# Nanobody design against a bacterial GFA family protein

The target was a bacterial protein of the GFA family, possibly a single domain of it. Its binding site lay mainly along beta strands, taking in a short helical stretch and nearby loops.

Target sequence: MAGLEHVAATLACRRWDSLDLAGLPPSAPRTCWCDLMSNEAQSMSQMSDKFAGGCLCGAVRFLATGTPKGVFWCHCQSCRRHSGAPVSVFVGFELDAYAVTKGEITKFKSSPGTTRGFCRTCDSTLTCEVDQLPTETHFHVGAFDEPATFEPAKHLFRNEQLPWLHLK

Starting nanobody: QVQLVETGGGLVQAGGSLRLSCATSGFTKDVRLSGWYRQAPGKERELVASINRRGDLLYADSVKGRFTISRDNAKNTISLEMNSLKPDDTAVYYCNIEFVTNPAESNWGQGTQVTVSS

A model of the two together, with the target as the first chain:
């Protein structure tokens, strides 16, 4: 039995102010436990559930709403080549959760099952859509007006990570 | 073949009202988003209003409170009721749908002109 000082009900809420529960099982705050369990995005929008973004030149804009499905690093070679960056961070939203509000995202089928979106005018990379996740669109984090909101929670294709890139 | 036919545009005095309608046909794919966009000369096409599969509505800030989008799935129509029209609302209005399985596919009608005189 857990000690009285940390009984399940109280223990669920005492550590909730720290999202970094390294080594701690889910003893997060009980009143906020459902929030913690739904915090796949790591960037819980407590003040806003609207996230605007777009390309460098302003010709393409979009608006995403609600809780992201996830935020993750992607180390794969295709993402490196498409973006020109050593790693990408993607923010996933359900298809029903976003709309293009200005212009149009140009799409390129980069391989079977993968479609990448960009601005035709300034070449900004904006989205990646994969058949394995057919209910989501993944936005490059740098396309959002407030990218600091979205902290990545996990790494995909870690075996392809560049050896000089040191991330936690 | 997807067909989108916009009707209801025209010339109207500022403060007036118009109702646009879009008849949709020629597809069996699931629609993720239905919407109205507009494009004034020399500007990018911009979202006016949209409805997703859950029925969530999105309006451009410039039209909130004045425009109402609705969808009738039985009649395959998307409507835009426009009230308190301003000269800045002058544009070609386009109906658009996006599919779940190929969101890159663009399906636009010919557009209908709305002109609001001062």
């Amino acid at each position: 039995m857990a000690g009285l000082e940390h009984v399940a009900a109280t223990l669920a809420c005492r550590r909730w102010d720290s999202l970094d529960l390294a080594g701690l099982p889910p003893s997060a705050p009980r009143t906020c436990w459902c929030d913690l369990m739904s915090n796949e995005a790591q960037s819980m929008s407590q003040m806003s559930d609207k996230f605007a973004g777009g390309c460098l030149c302003g010709a393409v804009r979009f608006l995403a709403t609600g809780t992201p499905k996830g935020v993750f690093w992607c180390h794969c070679q295709s993402c490196r080549r498409h973006s020109g960056a050593p790693v990408s961070v993607f923010v996933g939203f359900e298809l029903d959760a976003y709309a293009v509000t200005k212009g149009e995202i140009t799409k390129f089928k980069s391989s079977p099952g993968t479609t990448r979106g960009f601005c035709r005018t300034c070449d900004s990379t904006l989205t990646c859509e994969v058949d394995q996740l057919p209910t989501e669109t993944h936005f490059h984090v740098g396309a959002f007006d407030e990218p600091a909101t979205f902290e990545p929670a996990k790494h995909l294709f870690r075996n392809e990570q560049l050896p000089w890139l040191h991330l936690k | 073949q997807v067909q989108l036919v916009e009707t209801g545009g025209g010339l109207v005095q500022a403060g007036g009202s118009l109702r646009l309608s879009c008849a949709t046909s020629g597809f069996t794919k699931d629609v993720r988003l239905s919407g109205w966009y507009r494009q004034a000369p020399g500007k990018e096409r911009e979202l006016v209003a949209s409805i997703n599969r859950r029925g969530d509505l999105l309006y451009a800030d410039s039209v909130k409170g004045r425009f109402t989008i609705s969808r009738d799935n039985a009649k395959n129509t998307i409507s835009l009721e426009m009230n308190s029209l301003k000269p800045d609302d002058t544009a070609v209005y386009y109906c658009n749908i996006e599919f779940v399985t190929n969101p890159a596919e663009s399906n636009w009608g010919q557009g209908t002109q709305v002109t609001v005189s001062s």

All structures and binding effects here were computed, and only experiments could confirm them. Numbering runs sequentially along each chain rather than by an antibody scheme.

The starting nanobody's framework residues Y37, R45 and L47 hydrogen-bonded to the target backbone at V100, G103 and T101, respectively. Its CDR1 and CDR2 met the target around E94 to Y98, while CDR3 reached K107. Each candidate was made from the baseline, the best design up to that point, and compared with it. All edits were to the nanobody.

## CDR1 and CDR2 along target residues 94–99

L33D in CDR1 was predicted to weaken binding severely. The leucine had only grazed the target's A99, and with aspartate the nanobody could not be placed reliably. A charge beside that methyl side chain probably gave up water with nothing to compensate.

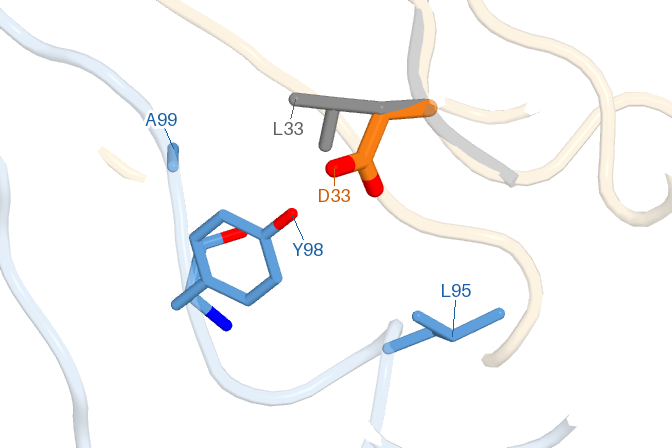
L33D overlaid on the earlier pose near target L95, Y98 and A99, with the old side chain gray, the new one orange and target residues blue. These views use one predicted model apiece and draw its polar contacts as dashes; a bond that most other predictions lack is treated as absent in the text.

R32I+R53K, spanning CDR1 and CDR2, also came out far behind in the prediction. R32 had packed against target L95 and Y98 and hydrogen-bonded to their backbone, while R53 had lain against target D96 in a salt bridge. The candidate had no dependable pose, and the loss could not be divided between the edits.

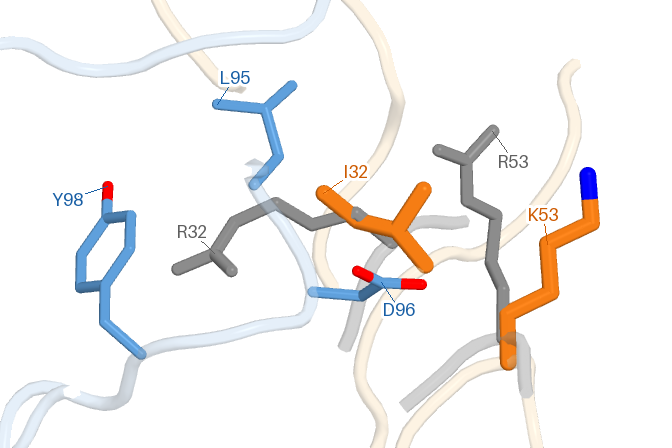
R32I+R53K with target L95, D96 and Y98.

With L33I, predicted affinity rose. Isoleucine packed against the target's A99, which leucine had hardly reached. Branching closer to the backbone plausibly put nonpolar bulk where the small alanine could meet it. This candidate became the baseline.

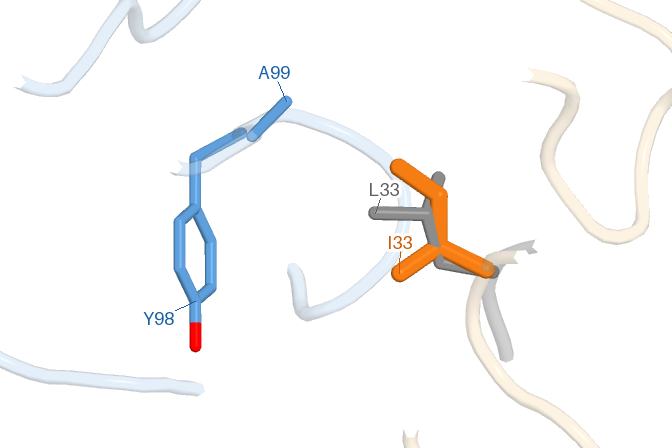
L33I beside target Y98 and A99.

R32F was expected to be a much weaker binder. No convincing complex emerged. Phenylalanine offered packing surface but could not donate arginine's hydrogen bonds to the backbone of target L95 and Y98, a likely reason for the drop.

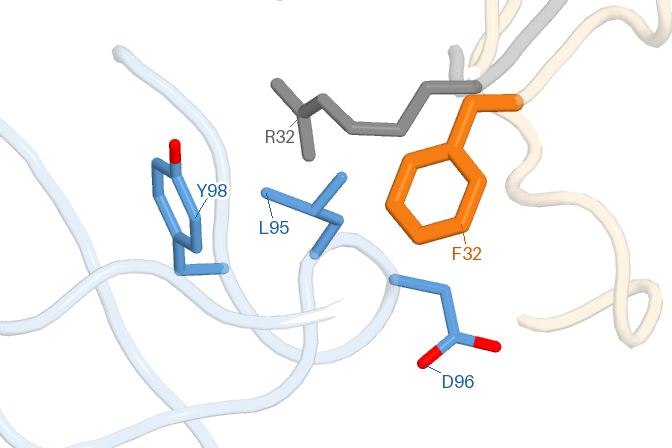
R32F with target L95, D96 and Y98.

Predicted affinity fell steeply with R32Y, too. The pose was again uncertain. Tyrosine can donate a hydrogen bond, but one hydroxyl on a rigid ring apparently could not replace a flexible arginine reaching the backbone of both target L95 and Y98.

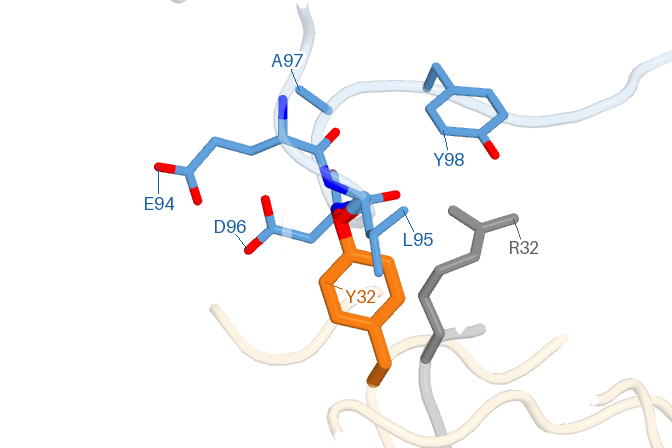
R32Y against the target stretch from E94 to Y98.

R53Y was a far poorer predicted binder. It removed the positive charge that had paired with target D96, and no trustworthy pose remained. This suggested that the aspartate needed a charged partner more than a broad surface to rest against.

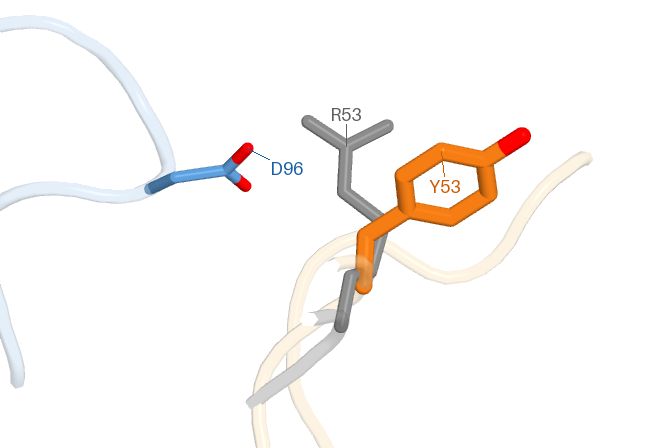
R53Y next to target D96.

## CDR2 and CDR3 around target E94 and E129

R54K+N102V was predicted to strengthen binding. In CDR2, lysine kept the salt bridge to target E94 and added packing against D96. In CDR3, valine traded asparagine's hydrogen bond to target D131 for packing against L95, E129, V130 and P134, a largely nonpolar patch that should suit it. Neither edit was tested alone, so the credit stayed shared, and both entered the baseline.

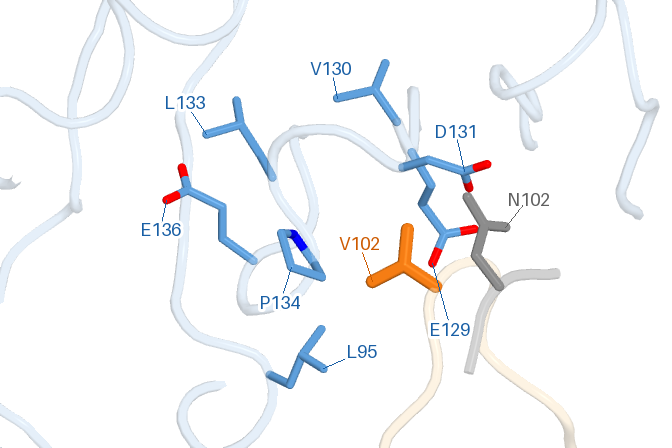
N102V among target L95, E129, V130, D131 and P134.

## Positions facing target A99 and D96

I33T came out well behind in the prediction. Threonine kept isoleucine's branching, but it was smaller and polar and made no lasting contact with target A99 or its neighbors. Since the original leucine had managed with little contact, the loss of nonpolar character probably mattered as well.

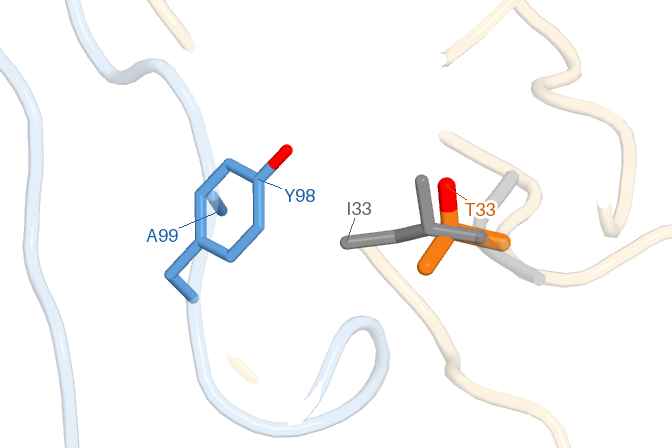
I33T beside target Y98 and A99.

For I33Y+R53F, predicted affinity dropped sharply. The baseline had packed I33 against target A99 and paired R53 with D96, whereas this candidate had no credible pose. The earlier R53Y result suggested that losing the charge could suffice, leaving the effect of tyrosine at 33 unresolved.

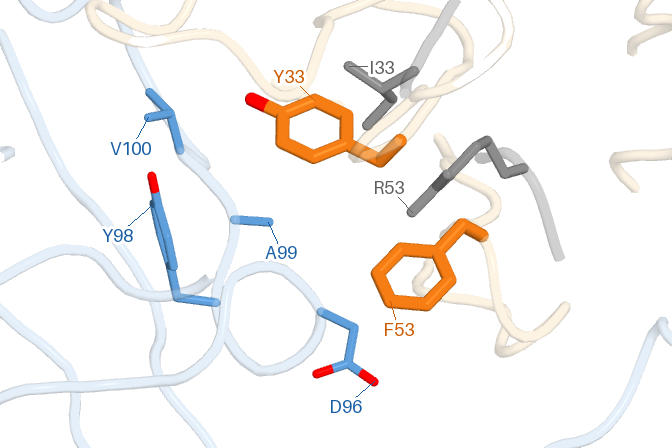
I33Y+R53F with target D96, Y98, A99 and V100.

## CDR3 near target E104, K107 and E129

P103G was expected to be a stronger binder. Proline had rested on target T115, while glycine formed a backbone hydrogen bond to target E129, taking over from the nanobody's A104. The nanobody's E105 also gained packing against target K107, and its W108 a hydrogen bond to target E104. Glycine's flexibility probably let the loop settle differently, and the edit was carried forward.

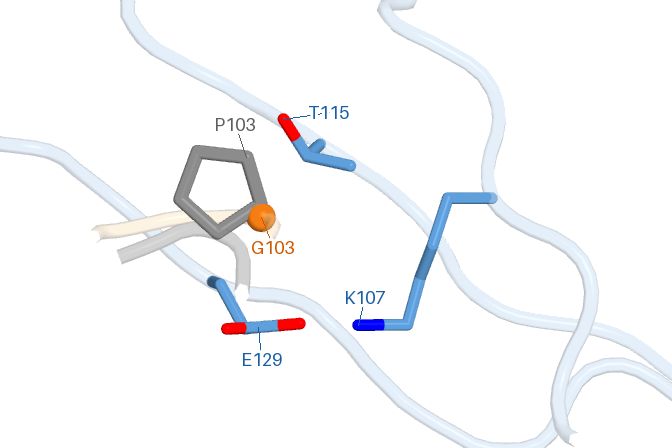
P103G with target K107, T115 and E129.

G103D was predicted to weaken binding. The backbone bond to target E129 vanished, and aspartate only brushed K107. The nanobody's V102 also lost its packing against target V130 and P134, and its A104 lost a backbone bond to K107, suggesting that the loop had shifted.

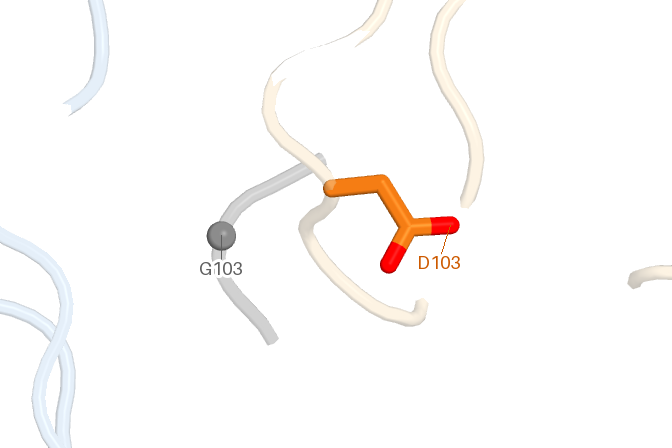
G103D with the old binder overlaid on the new pose and no target residue close enough to draw.

G103R was likewise a poorer predicted binder. Arginine lost the backbone bond to target E129 and found no stable partner. With both charges doing worse, and proline too, glycine's backbone freedom seemed the likeliest explanation.

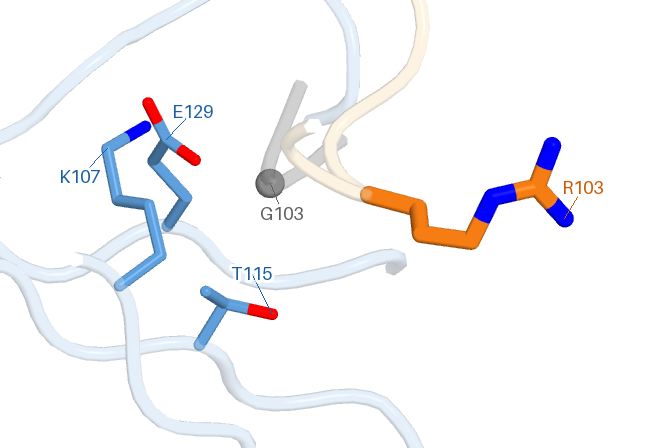
G103R with target K107, T115 and E129.

S106E lowered predicted affinity greatly. The serine had made no consistent target contact, but glutamate brought a negative charge close to target E104. The nanobody's W108 lost its hydrogen bond to that residue, and its E105 no longer packed against K107. Repulsion probably disturbed this end of the loop.

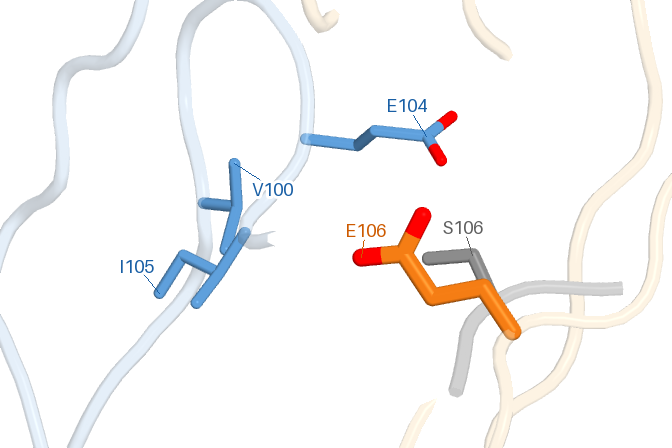
S106E near target V100, E104 and I105.

## The CDR loops around target L63 and residues 95–98

R32Y+L58I was expected to be a far weaker binder. It replaced both the arginine bonded to target L95 and Y98 and the CDR2 leucine packed against target L63, and the resulting pose was unreliable. R32Y alone had already had this effect, so little could be learned about L58I.

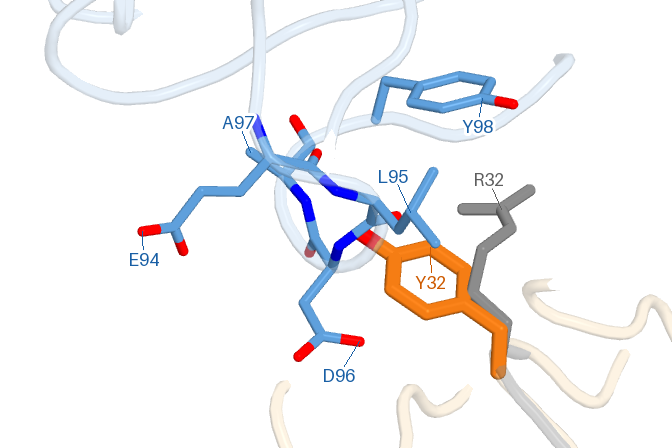
R32Y overlaid on the earlier pose, with target residues E94 to Y98.

R53K on its own fell behind in the prediction. Lysine kept the charge but scarcely touched target D96, losing both the salt bridge and the packing. The nanobody's W108 also went from hydrogen bonding with target E104 to merely resting against it. Arginine's longer reach and flat guanidinium group seemed to matter in addition to its charge.

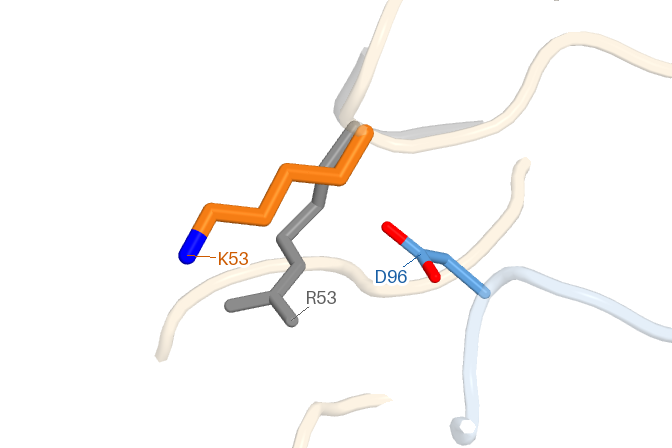
R53K next to target D96.

With E98A in CDR3, predicted affinity fell. The nanobody's glutamate had only skimmed the target's Y98, and alanine made no persistent contact. So small a change in contacts did not explain the result.

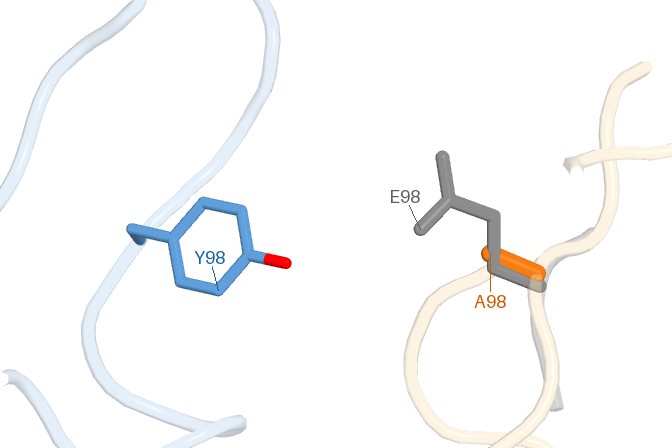
The nanobody's E98A beside the target's Y98.

R32W was predicted to weaken binding drastically. As with the other aromatics here, no well-defined pose emerged. Even a large ring carrying a hydrogen-bond donor apparently could not reproduce arginine's fit to the backbone of target L95 and Y98.

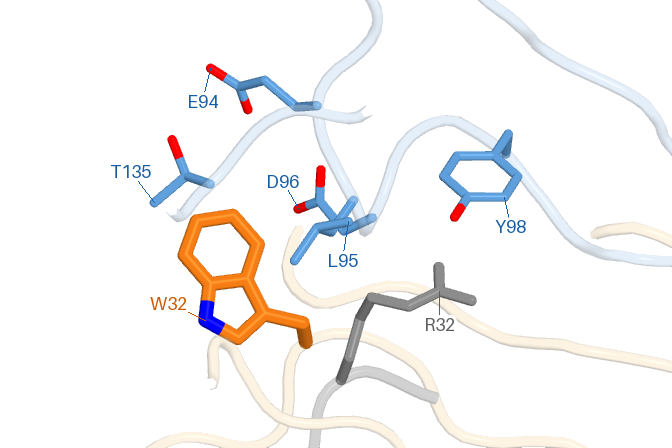
R32W with target E94, L95, D96, Y98 and T135.

N52V in CDR2 was a much poorer predicted binder. Asparagine had hydrogen-bonded to the backbone of target D96, which valine's side chain could not do, and valine made only glancing contact. The nanobody's R32 gained packing against D96, but its K54, V102 and E105 lost theirs against target D96, V130 and K107, respectively. The asparagine may have helped position the whole interface.

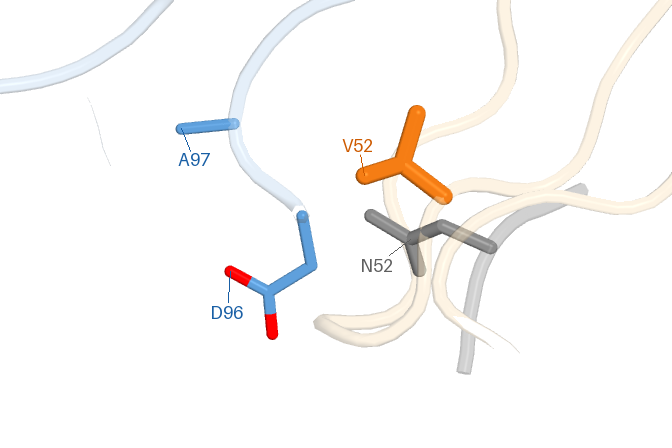
N52V beside target D96 and A97.

## The complex as a whole

The best design carried L33I+R54K+N102V+P103G. It was expected to be a much stronger binder than the starting nanobody, and its interface was modelled with confidence.

Final nanobody: QVQLVETGGGLVQAGGSLRLSCATSGFTKDVRISGWYRQAPGKERELVASINRKGDLLYADSVKGRFTISRDNAKNTISLEMNSLKPDDTAVYYCNIEFVTVGAESNWGQGTQVTVSS

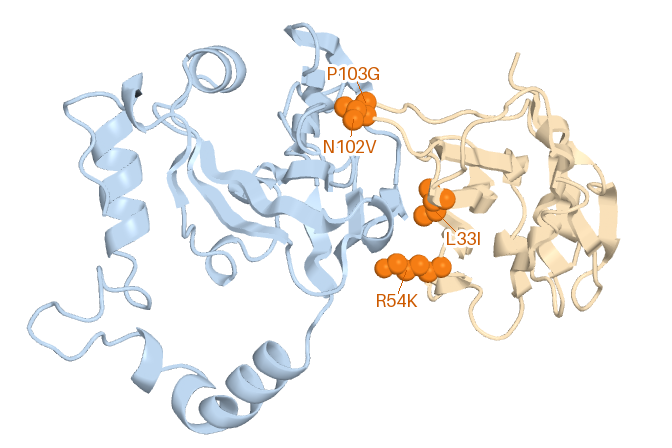
The whole final complex, with the target pale blue, the nanobody pale orange and side chains that differ from the start as orange spheres.

## What this target wants from a binder

The predictions favored precise polar partners for target residues 94–98. On the nanobody, that meant arginine at 32 for the backbone of L95 and Y98, asparagine at 52 for the backbone of D96, and arginine at 53 for its carboxylate. Either arginine or lysine at 54 paired with target E94.

Compact nonpolar side chains were favored nearby: isoleucine at 33 against target A99, and valine at 102 against E129, V130 and P134, although valine was only tested together with R54K. In CDR3, the predictions also preferred glycine at 103, whose backbone bonded to target E129, and glutamate over alanine at 98. The framework bonds from Y37, R45 and L47 to the target backbone persisted in the final design, but those positions were never edited.

The predictions argued against aromatics at 32, tyrosine or even lysine at 53, small polar or acidic residues at 33, valine at 52, charged side chains at 103, and a negative charge at 106 facing the target's E104.